The target was the toxin HicA from Campylobacterales.

Target sequence: MASKDKLLKRIQNNPKAVSFADLQKLLEYNGFVLDRVKGSHHTFYKGDITFTIPYRKPVKEIYVKIALKFIQGDNQ

Starting nanobody, numbered sequentially along the chain: QVQLQESGGGLVQPGGSLRLSCAASGDFANVKSVGWYRQAPGHQRELVAVKFKVGIEVYTESVKGRFTISRDNARKMVYLQMNSLKPEDTAVYYCNALARGLIGGVPEVYAYWGQGTQVTVSS

Predicted complex (target, then binder):
Amino acid sequence: MASKDKLLKRIQNNPKAVSFADLQKLLEYNGFVLDRVKGSHHTFYKGDITFTIPYRKPVKEIYVKIALKFIQGDNQ
Amino acid sequence: QVQLQESGGGLVQPGGSLRLSCAASGDFANVKSVGWYRQAPGHQRELVAVKFKVGIEVYTESVKGRFTISRDNARKMVYLQMNSLKPEDTAVYYCNALARGLIGGVPEVYAYWGQGTQVTVSS
């Protein structure tokens, strides 16, 4: 099992306890690029998809859910 | 440039409904996502709902099943239908739009905000 698959599974199983570093790593494994950081707001893009995640410990669940929908939807 | 103006807030009893409207002017076709945030006194502004141009919708857990975001590109409108309102939904609600453009050939993300509309749910 590849390390990115383990990371995805861990995040899916507990989306309320996700570090920003792990979420960023998951996004980058799936082709997202960090566009620009403005204060605590980190903006990611891939093609026509753009969204911003504010830094927090842990990341608020809604932003984890956003990332997962694009990663799972992109593979569907 | 996008300019946003919210309306439709007000006072409602618990269990009631409200529909918030957000009128956009300017280059709305280039907007990649629209969203609603809310801020209660003494709290940080929080994302409530977001709808992406590609059709994906995400809601914060406390409003899932009760709130529905929608977008009408022809009328340049964003809506938030709020049903089964609770006192904890009391807040100023802000419309938000994200667009991606170029400044001097450099990609930039622009966030546009409305001025807010007050929603009060009181028994």
């Amino acid at each position: 099992m590849a390390s990115k698959d383990k990371l995805l599974k861990r995040i899916q199983n507990n989306p309320k306890a996700v570090s920003f570093a792990d979420l960023q790593k998951l996004l980058e494994y799936n082709g997202f690029v960090l566009d620009r950081v403005k204060g605590s707001h980190h903006t990611f893009y891939k093609g026509d998809i753009t969204f911003t995640i504010p830094y927090r410990k842990p990341v608020k669940e809604i932003y984890v859910k956003i990332a997962l929908k694009f990663i799972q939807g992109d593979n569907q | 440039q996008v300019q946003l103006q919210e309306s439709g807030g007000g006072l409602v009893q618990p269990g009631g409904s409200l529909r918030l409207s957000c009128a956009a002017s300017g280059d709305f076709a280039n907007v990649k996502s629209v969203g609603w945030y809310r801020q209660a006194p003494g709290h940080q502004r929080e994302l409530v709902a977001v709808k992406f141009k590609v059709g994906i919708e995400v809601y914060t857990e406390s409003v899932k099943g009760r709130f529905t975001i929608s977008r009408d590109n022809a009328r340049k409108m964003v809506y938030l239908q709020m049903n089964s309102l609770k006192p904890e939904d009391t807040a100023v609600y802000y419309c938000n739009a994200l667009a991606r453009g170029l400044i001097g050939g450099v990609p930039e993300v622009y966030a546009y905000w409305g001025q807010g509309t007050q929603v009060t749910v009181s028994s």

All structures and outcomes below were computed, and none reflects a measured affinity.

## Mutant 1

Aspartate in place of the binder's Val50, with proline in place of Val109, was predicted to reduce affinity greatly. Val50, in CDR2, had packed against Ile66 on a target helix, and Val109, in CDR3, against Thr43 and Thr50 on the target's strands. The mutant had no reliable pose. Burying a charge beside isoleucine was probably costly, and proline may have distorted CDR3.

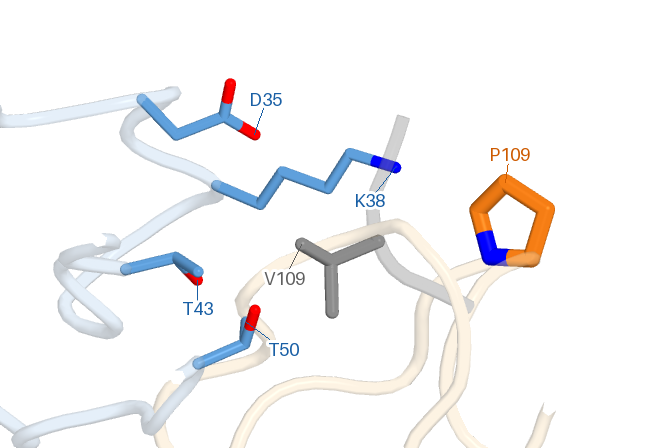
Proline in place of Val109, overlaid on the earlier pose near target Thr43 and Thr50, with the old side chain gray, the new one orange and target residues blue. Throughout, dashed lines are the polar contacts of just the one model drawn; the text follows the consensus of the predictions, so the two can differ.

## Mutant 2

With leucine in place of Phe52, isoleucine in place of Val54 and glutamate in place of Val58, the binder was predicted to bind far less strongly than the starting design. These CDR2 residues had covered a largely hydrophobic target patch: Phe52 met Phe51, Ile66 and Phe70; Val54 met Phe70; and Val58 met Ile62, Ile66 and Lys69. No dependable complex emerged. Losing an aromatic ring and adding a charge could each have disrupted this packing.

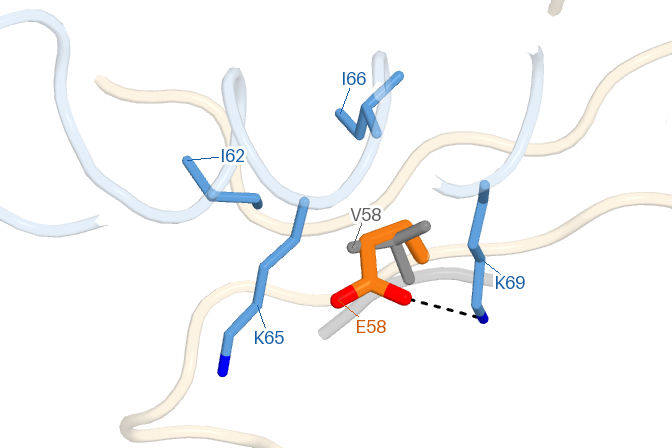
Glutamate in place of Val58, with target Ile62, Lys65, Ile66 and Lys69.

## Mutant 3

Tyrosine in place of both Val58 and Val109, with aspartate in place of Glu108, was expected to make binding much weaker. Glu108, in CDR3, had formed salt bridges with target Arg36 and Lys38. Aspartate kept the charge but shortened its reach, and the tyrosines may have been too large for sites that held valine. The pose was too uncertain to test either explanation.

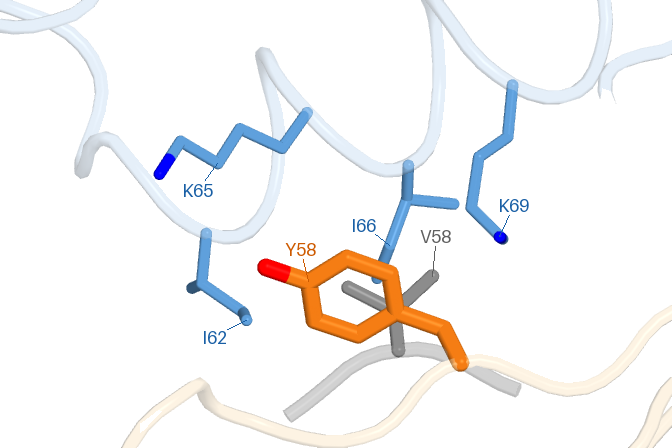
Tyrosine in place of Val58, with target Ile62, Lys65, Ile66 and Lys69.

## Mutant 4

Phenylalanine in place of Val54, tyrosine in place of Val58 and asparagine in place of Arg100 put predicted binding far below that of the starting design. The mutant could not be positioned with confidence. Two added rings may have crowded the target helix, while asparagine lacked the long side chain that Arg100, in CDR3, had laid against target Tyr45.

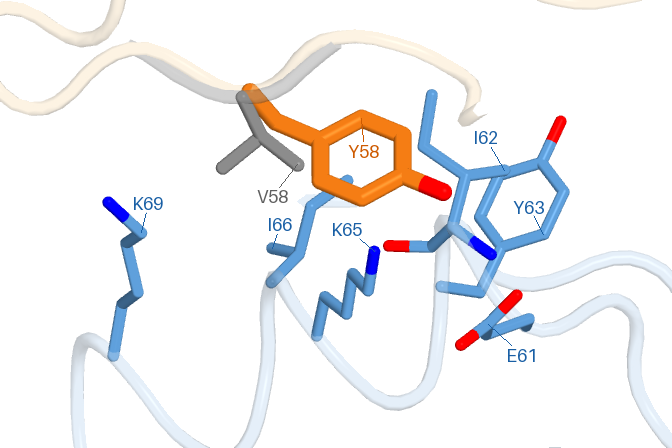
Tyrosine in place of Val58, overlaid on the earlier pose near target Ile62, Ile66 and Lys69.

## Mutant 5

Arginine in place of Tyr59, with phenylalanine in place of Leu98, was predicted to be strongly affinity-reducing. Tyr59, in CDR2, had only grazed target Ile62, and Leu98, in CDR3, had lightly contacted target Phe51 and Thr52. No credible pose was found, and such marginal contacts did not explain so large a loss.

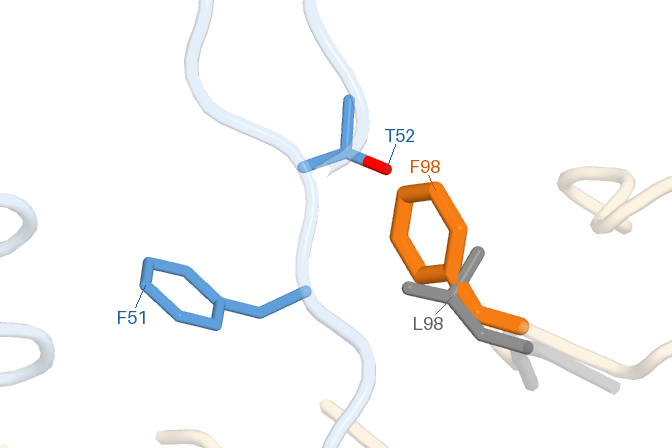
Phenylalanine in place of Leu98, with target Phe51 and Thr52.

## Mutant 6

The mutant with valine in place of Ile56 and isoleucine in place of both Glu57 and Val106 was predicted to bind more strongly than the starting design. In CDR2, Val56 kept the packing on target Lys69 and Phe70, and position 57 still only brushed Lys69. In CDR3, position 106 lost its faint contact with target Arg36.

The unchanged Val54 gained packing on target Ile49, suggesting that CDR2 had settled differently against the hydrophobic patch. No single replacement could be credited. All three were carried forward, and this became the best design so far.

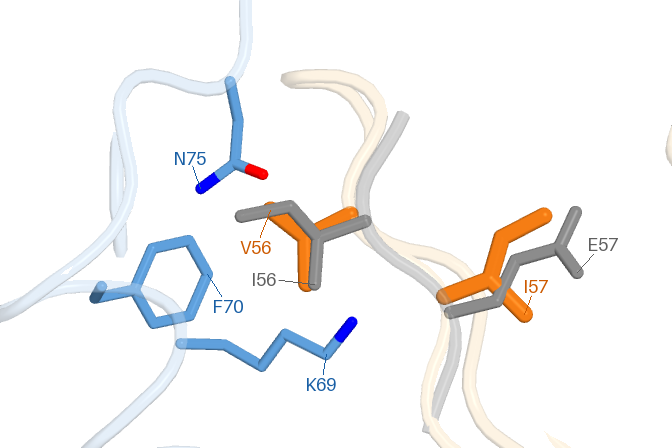
Valine in place of Ile56 and isoleucine in place of Glu57, with target Lys69 and Phe70.

## Mutant 7

Arginine in place of Lys32, with leucine in place of both Phe52 and Arg100, was expected to weaken binding greatly relative to the best design so far. Lys32, in CDR1, had formed a salt bridge with Asp48 in a target loop. Arginine preserved that charge, so the smaller side chains facing target Phe51, Phe70 and Tyr45 were perhaps the likelier causes. No trustworthy pose was available to check this.

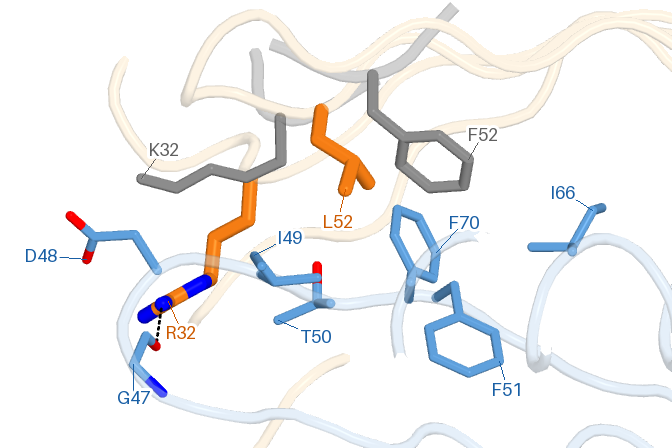
Leucine in place of Phe52 and arginine in place of Lys32, with target Asp48, Phe51, Ile66 and Phe70.

## Mutant 8

Tryptophan in place of Pro107, with isoleucine in place of Val109, placed predicted affinity below that of the best design so far. Pro107 had lightly touched target Asp35, whereas tryptophan found no stable contact. Ile109 kept the packing on target Thr50 but not Thr43, and the binder's Arg100 lost its packing on target Tyr45. Together these losses suggested a less well seated CDR3.

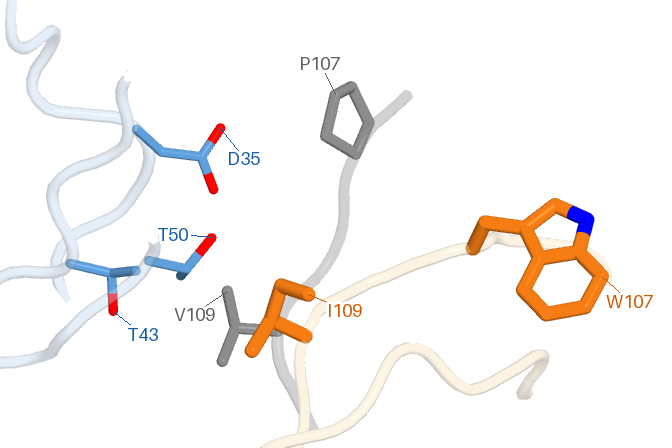
Isoleucine in place of Val109 and tryptophan in place of Pro107, with target Asp35, Thr43 and Thr50.

## Mutant 9

Leucine in place of Phe52, phenylalanine in place of Tyr59 and proline in place of Val109 were together predicted to reduce affinity. The pose was unresolved. Position 59, at the interface edge, lost only a hydroxyl group. The other replacements altered established packing on the target's hydrophobic patch and on its Thr43 and Thr50, and so seemed more likely to be responsible.

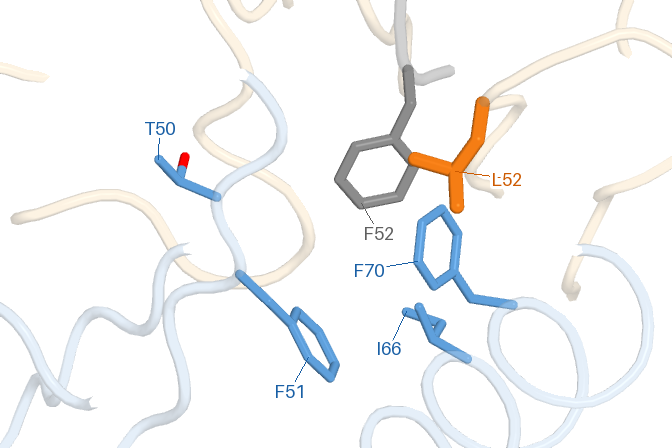
Leucine in place of Phe52, with target Phe51, Ile66 and Phe70.

## Mutant 10

With arginine in place of Val54 and proline in place of Arg100, modelled binding was far weaker than for the best design so far. Val54 had rested against target Asp48, Ile49 and Phe70. Arginine could in principle pair with Asp48, but may have been too long and polar for the rest of that site. Proline removed the side chain that had reached target Tyr45. No convincing pose remained.

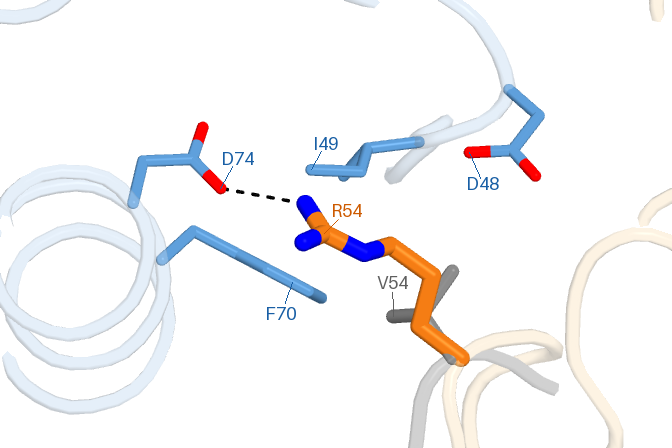
Arginine in place of Val54, with target Asp48, Ile49, Phe70 and Asp74.

## Mutant 11

Proline in place of Val54, isoleucine in place of Val58 and tryptophan in place of Arg100 were expected to make binding much weaker. The complex could not be modelled reliably. Isoleucine was a modest enlargement against target Ile62 and Ile66, whereas proline could have reshaped CDR2, and tryptophan exchanged a flexible, charged side chain for rigid bulk beside target Tyr45. Their effects could not be separated.

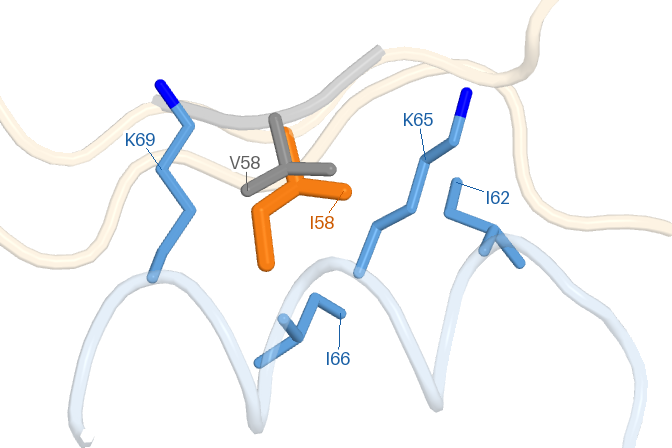
Isoleucine in place of Val58, overlaid on the earlier pose near target Ile62, Ile66 and Lys69.

## Mutant 12

Leucine in place of Val50, proline in place of Val56 and glutamine in place of Glu108 put computed binding far below the best design so far. The valines had packed on the target helix at Ile66, Lys69 and Phe70, where extra bulk or a constrained backbone may have fitted poorly. Glutamine removed the charge that had paired with target Arg36 and Lys38. The mutant gave no well-defined pose.

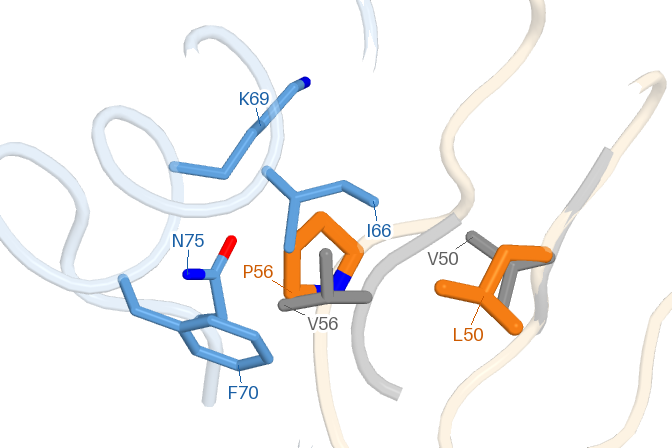
Proline in place of Val56 and leucine in place of Val50, overlaid on the earlier pose near target Ile66, Lys69 and Phe70.

## Mutant 13

Leucine in place of Phe52, with methionine in place of Pro107, was predicted to lower affinity sharply. As with the earlier Leu52 mutants, the pose was uncertain. This pattern suggested that an aromatic ring was needed against target Phe51, Ile66 and Phe70. However, Leu52 was never tested alone, and Pro107, despite its minimal contact with target Asp35, may have helped shape CDR3.

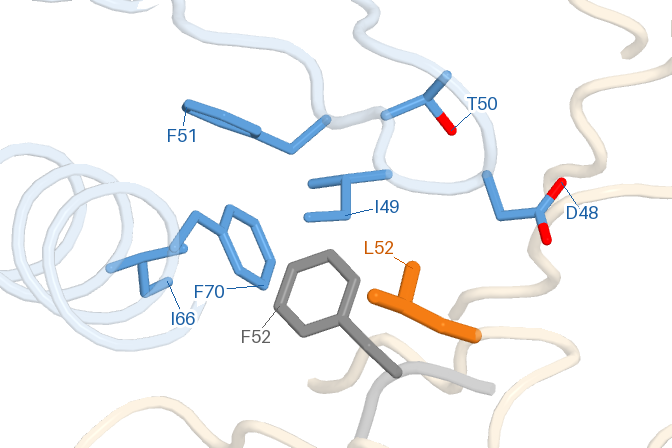
Leucine in place of Phe52, with target Phe51, Ile66 and Phe70.

## Mutant 14

The mutant with valine in place of Ile103 and isoleucine in place of Val109 was predicted to bind less strongly than the best design so far. Position 103, in CDR3, made no lasting target contact in either form. Ile109 retained packing on target Thr43 and Thr50 and added a backbone hydrogen bond to Arg36. As in mutant 8, however, the binder's Arg100 lost its packing on target Tyr45, which may have outweighed that gain.

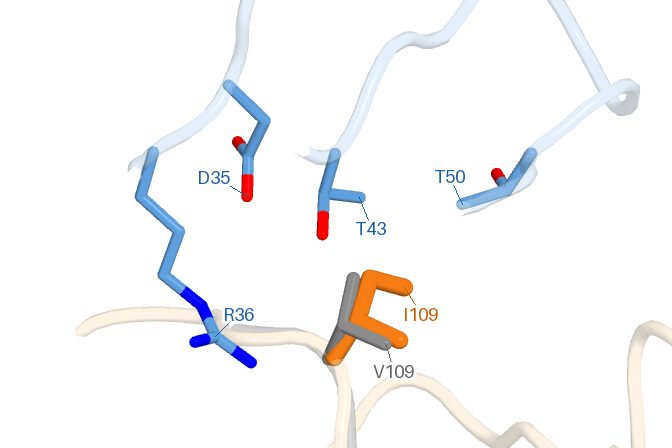
Isoleucine in place of Val109, with target Asp35, Arg36, Thr43 and Thr50.

## Mutant 15

Isoleucine in place of Val109, with aspartate in place of Ala111, was expected to make binding much stronger. Ile109 no longer packed on target Thr50, but lay against Asp35, Arg36 and Thr43 and formed a backbone hydrogen bond to Arg36. The binder's Arg100 kept its contact with target Tyr45 and gained a salt bridge to Asp35.

Position 111, in CDR3, had no persistent target contact before or after. Because Ile109 had accompanied predicted losses in mutants 8 and 14, Asp111 may have helped indirectly by altering the loop's conformation, although it was not tested alone. Both replacements were kept, giving a new best design so far.

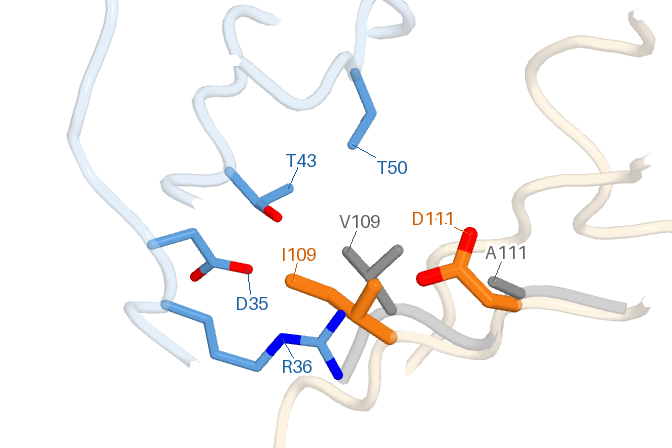
Isoleucine in place of Val109 and aspartate in place of Ala111, with target Asp35, Arg36, Thr43 and Thr50.

## Mutant 16

Isoleucine in place of Val50, proline in place of Ile57 and phenylalanine in place of Tyr59 left predicted affinity far below that of the best design so far. No reliable pose was obtained. Isoleucine may have overfilled the space beside target Ile66. Positions 57 and 59 had only skimmed target Lys69 and Ile62, but proline could have disturbed the backbone supporting the neighbouring binder valines.

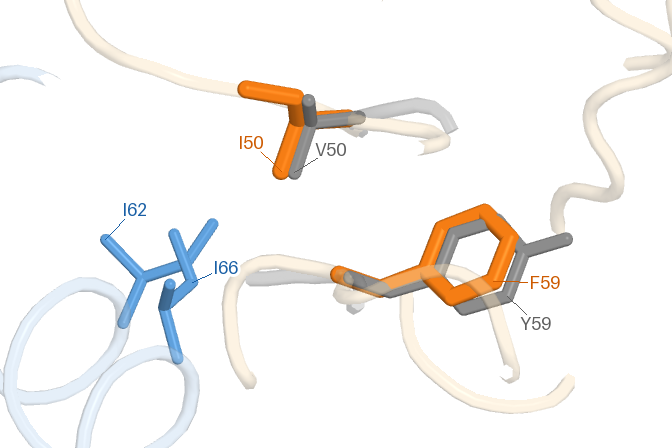
Isoleucine in place of Val50 and phenylalanine in place of Tyr59, overlaid on the earlier pose near target Ile62 and Ile66.

## Final design and target preferences

Mutant 15 was the best design overall, carrying Val56, Ile57, Ile106, Ile109 and Asp111. Its predicted binding was far stronger than that of the starting design, although its interface was modelled with only moderate confidence.

Final sequence: QVQLQESGGGLVQPGGSLRLSCAASGDFANVKSVGWYRQAPGHQRELVAVKFKVGVIVYTESVKGRFTISRDNARKMVYLQMNSLKPEDTAVYYCNALARGLIGGIPEIYDYWGQGTQVTVSS

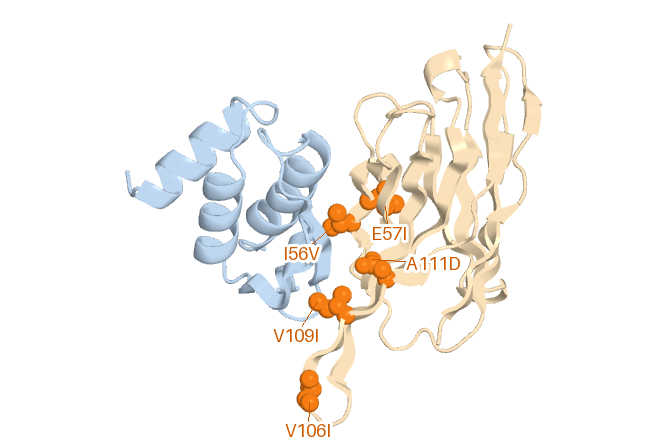
The final complex, with the target pale blue, the binder pale orange and side chains that differ from the start as orange spheres.

The predictions favored a hydrophobic binder face over target Phe51, Ile62, Tyr63, Ile66 and Phe70. This comprised an aromatic Phe52, compact valines at 50, 54, 56 and 58, and Leu47 and Leu98. Along the target's strands, they favored a long, positive Arg100 reaching Asp35, Tyr45 and Thr50, and Ile109 against Asp35, Arg36 and Thr43 when accompanied by Asp111.

Complementary charges completed the modelled interface: binder Lys32 and Lys53 paired with target Asp48, and binder Glu61 with target Lys65. The earlier salt bridges of binder Glu108 were absent from the final model. Binder Glu61 and Lys64 also lay near like charges, target Glu61 and Lys65 respectively, but neither was varied.

Since replacements were always combined, the cautions remained inferences. The predictions argued against charged or bulky residues at the CDR2 valines, new prolines at or beside contact positions, leucine at 52, and replacing or dislodging Arg100.